Student: The target is the DUF2958 domain-containing protein from Halarsenatibacter silvermanii.

Target sequence: MQLLTGEMRERLPTPEEIREEDDPKALAKFFHPTSGWSWYATAFDPEREIFLGLVDGQFLEYGTFSLAELEKASGALGLGVERDRFFDPLPISKLREKLERGEHV

Starting nanobody binder, numbered sequentially: EVQLQESGGGLVQAGGSLRLSCAASGSTISDYDMGWYRQAPGKQREVVAVISFFGYTYYVDSVKGRFTISRDNAKNTVYLQMNSLKPEDTAVYYCNVREHLGSTDSEWGKGTLVTVSS

Structure prediction before any mutation:
């Protein structure tokens, strides 16, 4: 599965474009089916191919994550990272509340 | 290989302040996400604050408005300013560096103890 499409590259803002936003929107979700990790992108830096967003993994935290690392995992054994094609964008503050309550997003 | 050394912990009265430092060596931190985490006795390690290499900051709700994370790339150091300390902030505080969140290539410091007495 292609994780970052050409359409997404055009729609995702850069980290600089959202620098002044207090509560940016999560615009894409990736997940690893067997580990339970999820990644929620608010921005993408095309030069470094790094996302900015919320990561629900060992901790729930906002920071950066690499396109290359997500793609490497998705191609390894057919059990890699997938893009949630049914993800509805929402503000990070709301997303964090749902995740802390264990709600599906 | 990055090595991390925390300092600035100690005993402080409730309502007091401490500034933690995390000095990195072996590599520059300018392209890395860095964070502070804490572990109280008998509890799991939890995130306190993260600063991305883009400069974005994240705080757990219990410390928002009281704690400030910052970085000085020229000094290869990350800081945690802790104000209005509460007994519930008592923990070993750990610094962590990683290229990205979710990366398995991360390094932890050895920790610095913060004790907040009532």

All structures and effects on binding here come from computed models of the complex, not from measurements.

What does D33G/F53Y/Y56E/S103D do to the binder?

Tutor: The calculation strongly disfavors it. The design cannot be placed reliably, so only the old contacts offer clues. Binder Asp33 hydrogen-bonds to target Thr64, while binder Tyr56 bonds to the backbone of target Pro15 and rests against Arg19, Leu52 and Tyr62. Losing these may matter, but the four edits cannot be separated.

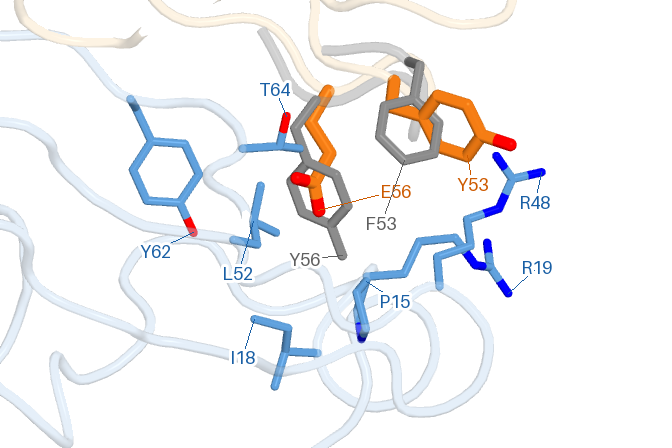
Y56E and F53Y overlaid on the parent's pose near target Pro15, Arg19 and Arg48, with old side chains gray, new ones orange and target residues blue. Here and below, any dashes link polar atoms that lie close in one sampled model; a bond that most other predictions lack is treated as absent in the text.

Student: What about D33G/H100N?

Tutor: This is also strongly disfavored, with no trustworthy model of the complex. In the parent sequence, binder His100 lies against target Ile50, Phe65 and Ser66. Asparagine offers less surface there, and glycine has no side chain to bond with target Thr64.

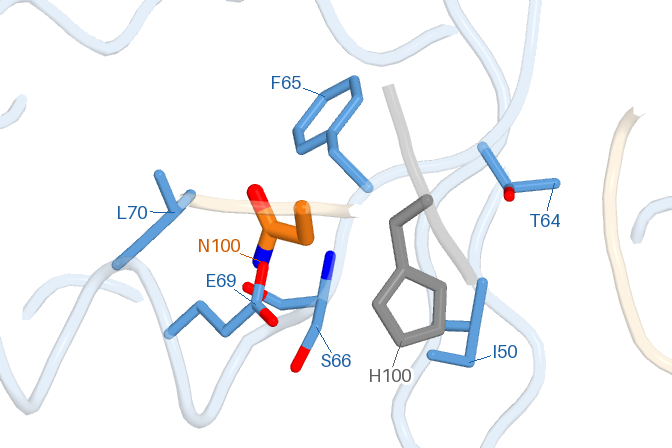
H100N overlaid on the parent's pose near target Ile50, Phe65 and Ser66.

Student: And V50T/F54W?

Tutor: The calculation favors it, and it becomes the parent sequence. In the binder's CDR2 loop, Val50 only grazes the target, whereas the similarly sized threonine brings a hydroxyl and bonds to the backbone of target Tyr62. Binder Trp54 keeps phenylalanine's contacts with target Pro15, Asp45, Ile50 and Thr64, and its larger ring also reaches Leu52. Either gain could explain the result.

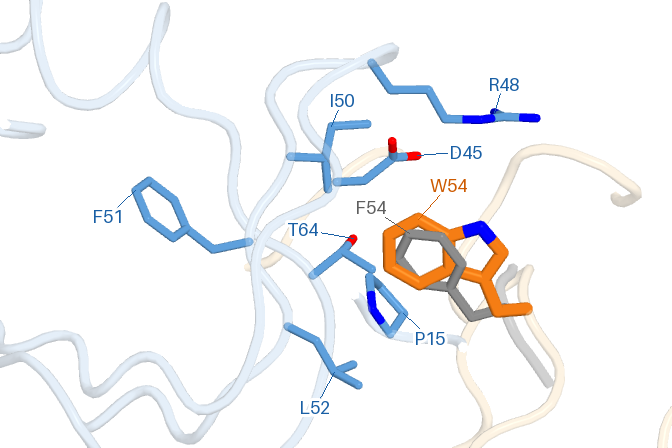
F54W among target Pro15, Asp45, Ile50, Leu52 and Thr64.

Student: How does D33K/W54F/R98S/L101F fare?

Tutor: It is heavily disfavored, and its placement is uncertain. In the parent, binder Arg98 forms a salt bridge with target Glu61, which serine cannot do. Binder Leu101, in CDR3, fits against target Val55 and Glu61 through Gly63, where a rigid aromatic ring might be awkward.

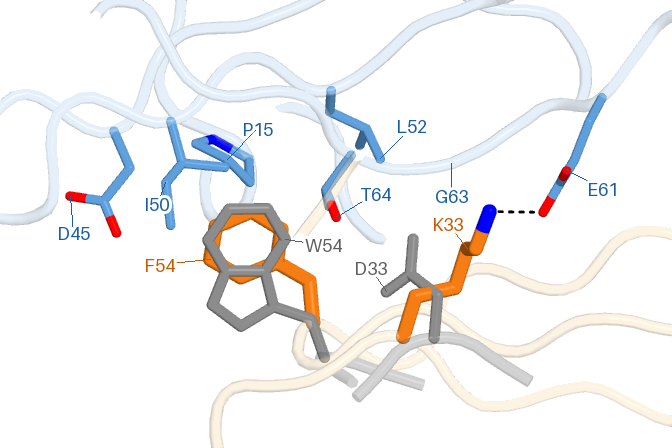
W54F and D33K with target Pro15, Asp45, Glu61 and Thr64.

Student: What happens with D33G/S52N/Y56H/Y58T?

Tutor: The calculation disfavors this set. Binder Gly33 loses the bonds to target Thr64, and binder Asn52 and His56 only skim the surface. Binder Thr58 still meets target Tyr62 but lacks tyrosine's hydrogen bond to target Arg96. The smaller side chains seem to give up more than a few new contacts elsewhere repay.

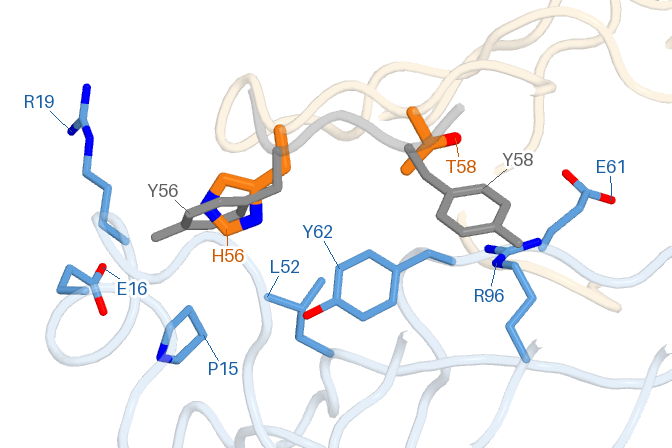
Y56H and Y58T near target Pro15, Arg19, Tyr62 and Arg96.

Student: And T50W/Y56R?

Tutor: That pair is strongly disfavored, and no dependable pose emerges. Both original residues bond to the target backbone, binder Thr50 at Tyr62 and binder Tyr56 at Pro15. Tryptophan may be too bulky for threonine's place, and arginine could bring a positive charge close to target Arg19.

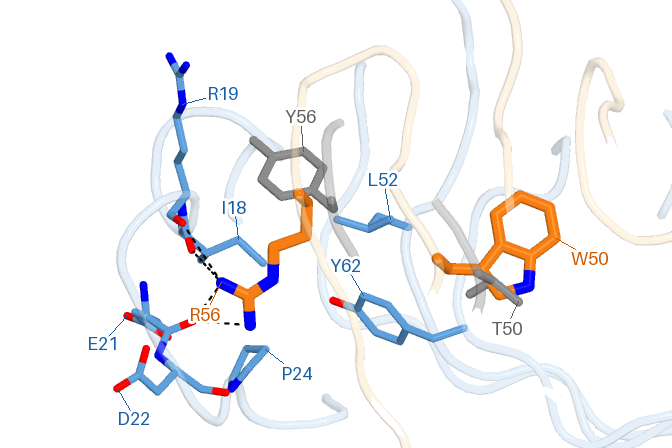
Y56R and T50W with target Arg19, Leu52 and Tyr62.

Student: What does F53K/Y56L give?

Tutor: A design disfavored by a wide margin. Binder Phe53 lies against target Arg48, Ile50 and Thr64, but lysine hardly engages that patch. Binder Leu56 keeps some packing, yet has no hydroxyl for the bond to target Pro15. A salt bridge from binder Asp61 to target Arg96 also disappears.

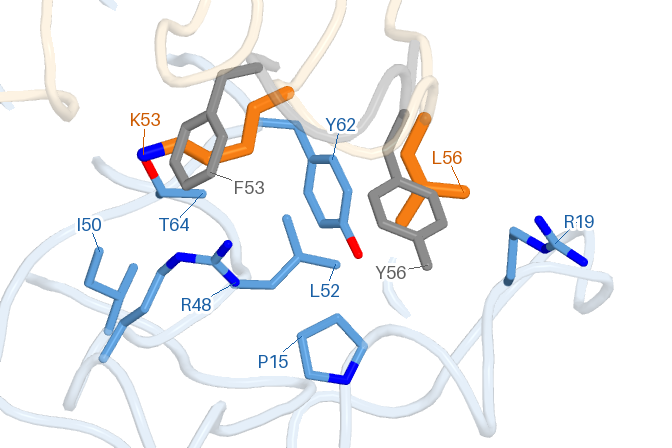
Y56L and F53K near target Pro15, Arg48, Ile50 and Leu52.

Student: How about T50V/W54F/L101P/G102F?

Tutor: It is strongly disfavored. The binder shifts, and its Val50 loses the bond to target Tyr62. Binder Leu101 has a backbone-to-backbone hydrogen bond with target Thr64 that vanishes with proline, which lacks an amide hydrogen. Binder Pro101 and Phe102 find new contacts around target Trp39, apparently too little to compensate.

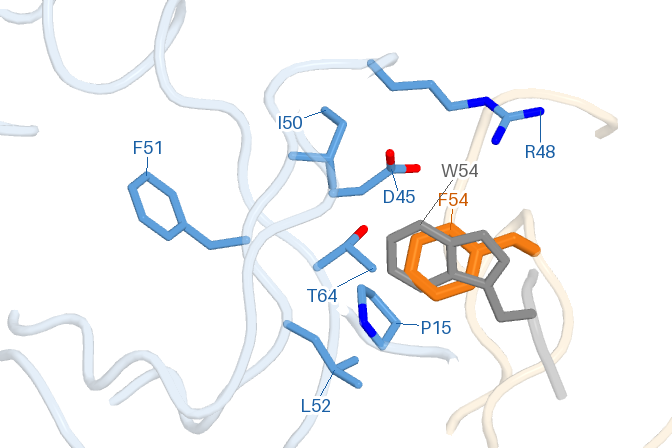
W54F with target Pro15, Asp45, Ile50 and Thr64.

Student: What comes of D33Y/Y56F?

Tutor: The calculation disfavors it sharply and settles on no reliable arrangement. Phenylalanine at binder position 56 lacks the hydroxyl for bonding to target Pro15, while tyrosine at 33 puts a large ring where a short aspartate meets target Thr64. Either could be responsible.

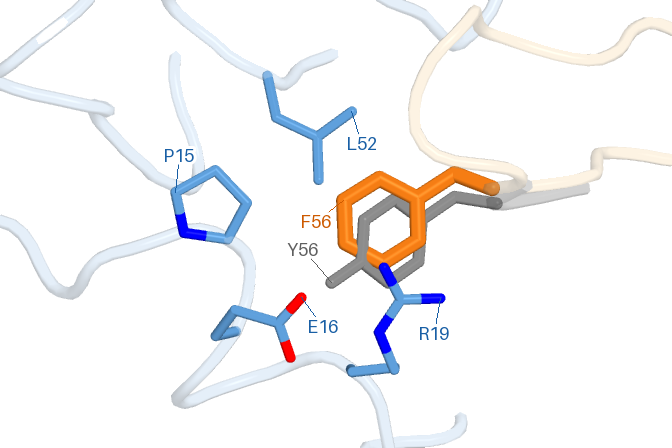
Y56F beside target Pro15, Glu16, Arg19 and Leu52.

Student: And S52N/L101P?

Tutor: It too is strongly disfavored. Binder Asn52 sits more firmly against target Thr64 than serine does, but binder Pro101 loses both the backbone bond there and leucine's packing around target Val55. That makes proline the likelier cause.

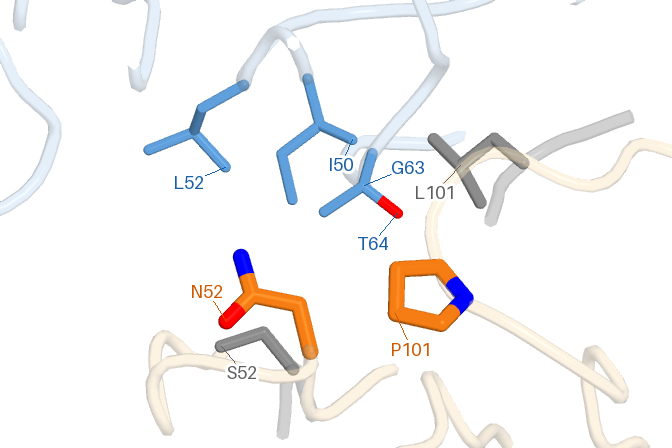
L101P and S52N near target Gly63 and Thr64, with the parent overlaid on the new pose.

Student: What is the prediction for Y56W/L101M?

Tutor: The pair is heavily disfavored. Binder Trp56 adds contact with target Ile18 but loses the bond to target Pro15. Binder Met101 keeps its backbone bond while letting go of target Val55 and Tyr62, and the salt bridge to target Arg96 is lost. These modest changes do not fully explain so large a drop.

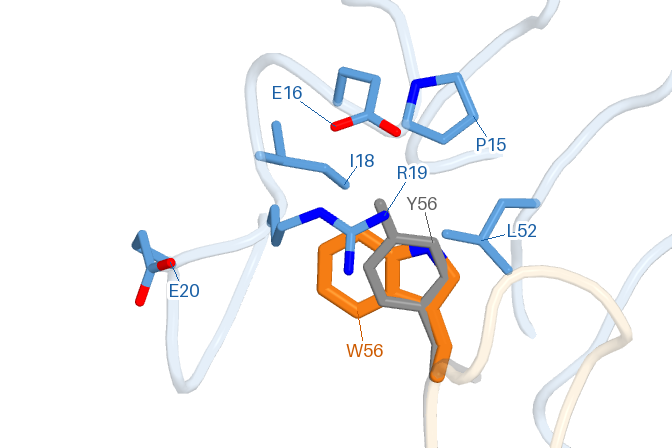
Y56W beside target Pro15, Ile18, Arg19 and Leu52.

Student: What about F53P/G102R?

Tutor: The calculation disfavors it. Neither new residue holds a steady contact, so the packing of binder Phe53 goes unreplaced. The pose also shifts, and binder Trp54 leaves target Pro15, Asp45 and Leu52. Proline may be altering the loop that positions its neighbor.

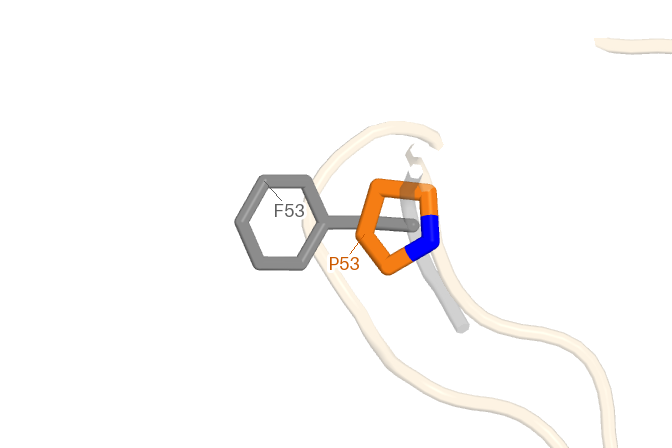
F53P with the parent overlaid on the new pose and no target residue near enough to draw.

Student: How does W54Y/Y56N do?

Tutor: It is favored and carries forward as the parent sequence. Binder Tyr54 hydrogen-bonds to target Asp45, which tryptophan only rests against, and its backbone bonds to target Arg19. The smaller binder Asn56 preserves the bond to target Pro15. A hydroxyl suits a carboxylate partner, so the polar gains plausibly outweigh the lost salt bridge to target Arg96.

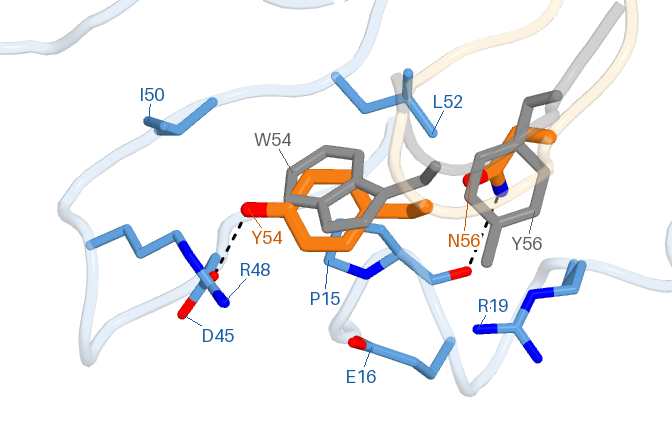
W54Y and Y56N near target Pro15, Arg19, Asp45 and Leu52.

Student: And Y54D/T57S/H100Y/L101S?

Tutor: This design is strongly disfavored. Binder Asp54 gains a salt bridge with target Arg19 but gives up the ring's packing and the bond to target Asp45. Binder Ser101 loses leucine's packing and the backbone bond to target Thr64. Binder Tyr100 touches more of the target than histidine does, seemingly without making up the difference, and position 57 hardly participates.

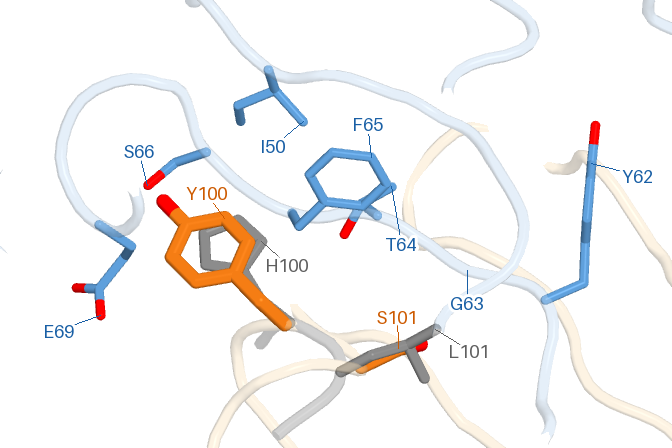
L101S and H100Y near target Ile50, Thr64, Phe65 and Glu69.

Student: What happens with T50S/N56M/T57F/L101D?

Tutor: The calculation disfavors it. The binder moves, and its hydrogen bonds from positions 50, 56 and 101 to the target backbone all go, although Met56 packs more broadly. Binder Asp101 withdraws from leucine's site, perhaps because a carboxylate is poorly suited to nonpolar target Val55 and acidic Glu61.

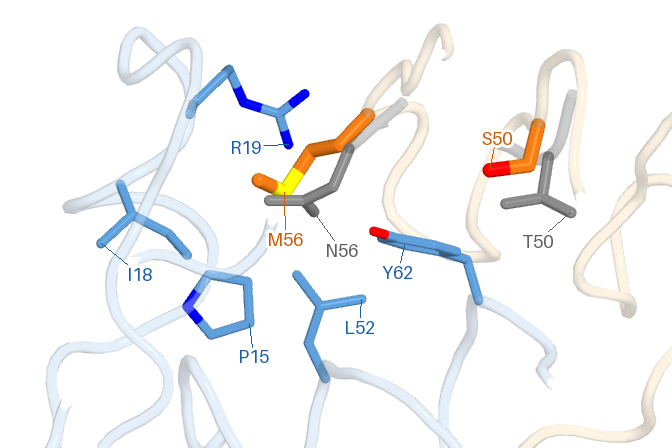
N56M and T50S with target Pro15, Ile18, Leu52 and Tyr62.

Student: What about Y58N/G102M?

Tutor: This pair is favored, making it the new parent sequence. Binder Gly102 merely brushes target Trp37, while methionine reaches target Trp39, Phe65, Glu69 and Leu70. Binder Asn58 covers less surface than tyrosine but keeps the contact with target Tyr62 and the bond to target Arg96. A flexible nonpolar chain filling a mostly hydrophobic patch is the likely gain, though neither edit appears alone.

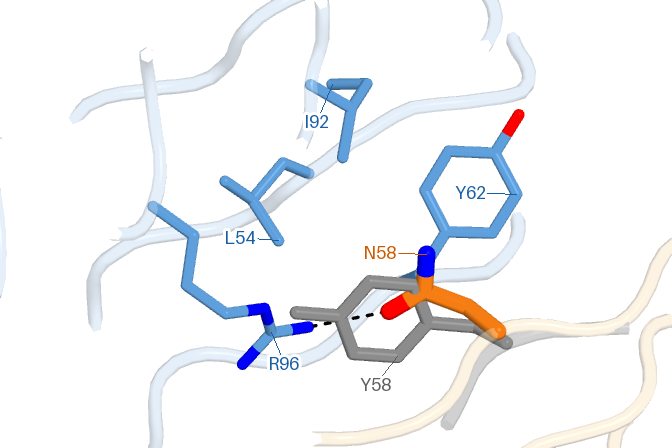
Y58N near target Tyr62, Ile92 and Arg96.

Student: How does D33R/F53L/N56Y/L101V fare?

Tutor: The calculation favors it, and all four edits pass into the parent sequence. Binder Arg33 trades aspartate's bonds to target Thr64 for a salt bridge with target Glu61. Binder Val101 retains the backbone bond and most of leucine's packing. Binder Leu53 touches only target Thr64, and binder Tyr56 lies on target Leu52 and Tyr62 without bonding to Pro15.

The pose shifts too: binder Asp31 pairs with target Arg48, and binder Thr50 moves its bond from target Tyr62 to Glu61. The benefit may belong to this whole rearrangement.

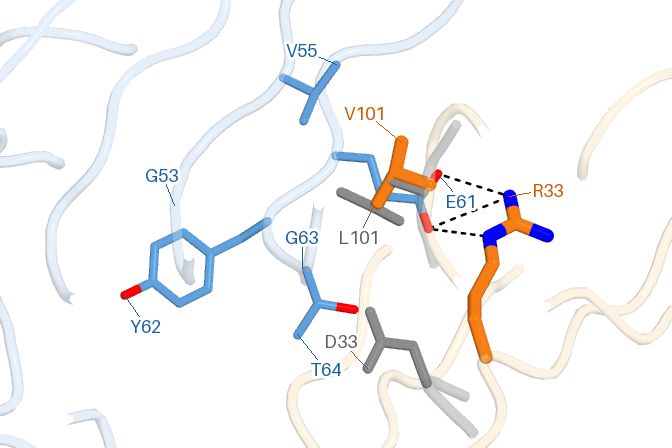
L101V and D33R near target Val55, Glu61, Gly63 and Thr64.

Student: And Y54W/S103N?

Tutor: It is disfavored. Binder position 103 bonds to target Glu69 with either side chain, but binder Trp54 loses tyrosine's bond to target Asp45 and exchanges contact with target Ile50 for Leu52. The missing hydroxyl is a plausible explanation.

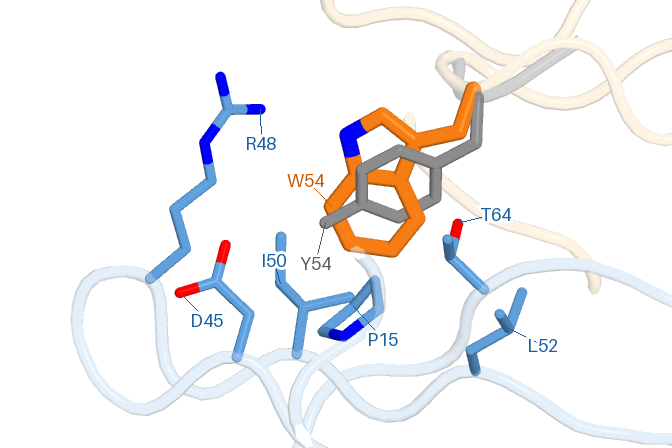
Y54W among target Pro15, Asp45, Ile50 and Leu52.

Student: Which design comes out best overall?

Tutor: The one carrying D33R/V50T/F53L/F54Y/Y58N/L101V/G102M relative to the start. The calculation favors it strongly over the starting nanobody, and its interface is predicted with confidence.

Its sequence is: EVQLQESGGGLVQAGGSLRLSCAASGSTISDYRMGWYRQAPGKQREVVATISLYGYTNYVDSVKGRFTISRDNAKNTVYLQMNSLKPEDTAVYYCNVREHVMSTDSEWGKGTLVTVSS

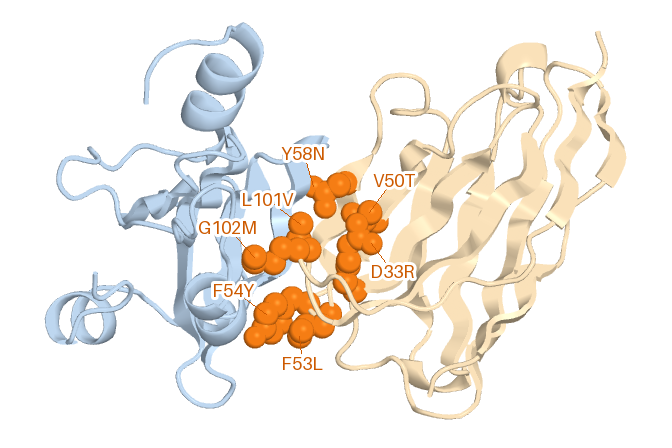
The final complex, with the target pale blue, the binder pale orange and side chains that differ from the start as orange spheres.

Student: So what does this target want from a binder?

Tutor: The predictions favor close contact along the target strand from Phe59 to Phe65. At binder position 101 they favor leucine or valine, branched nonpolar residues that cover target Val55 while the backbone bonds to Thr64. Next to it, binder His100 lies against target Ile50, and binder Met102 reaches the hydrophobic patch at target Trp39 and Leu70.

In CDR2 they favor an aromatic residue at 54, especially tyrosine bonding to target Asp45, a nonpolar residue at 53 and a hydrogen-bonding threonine at 50. Tyrosine and asparagine both appear in favored designs at 56 and 58. Binder position 33 seems to need a polar partner, with aspartate meeting target Thr64 or arginine meeting target Glu61.

The predictions argue against binder designs with proline or a small polar residue at 101, glycine at 33, or lysine or proline at 53. Since every design combines edits, these preferences are inferences, and they may change when the pose does.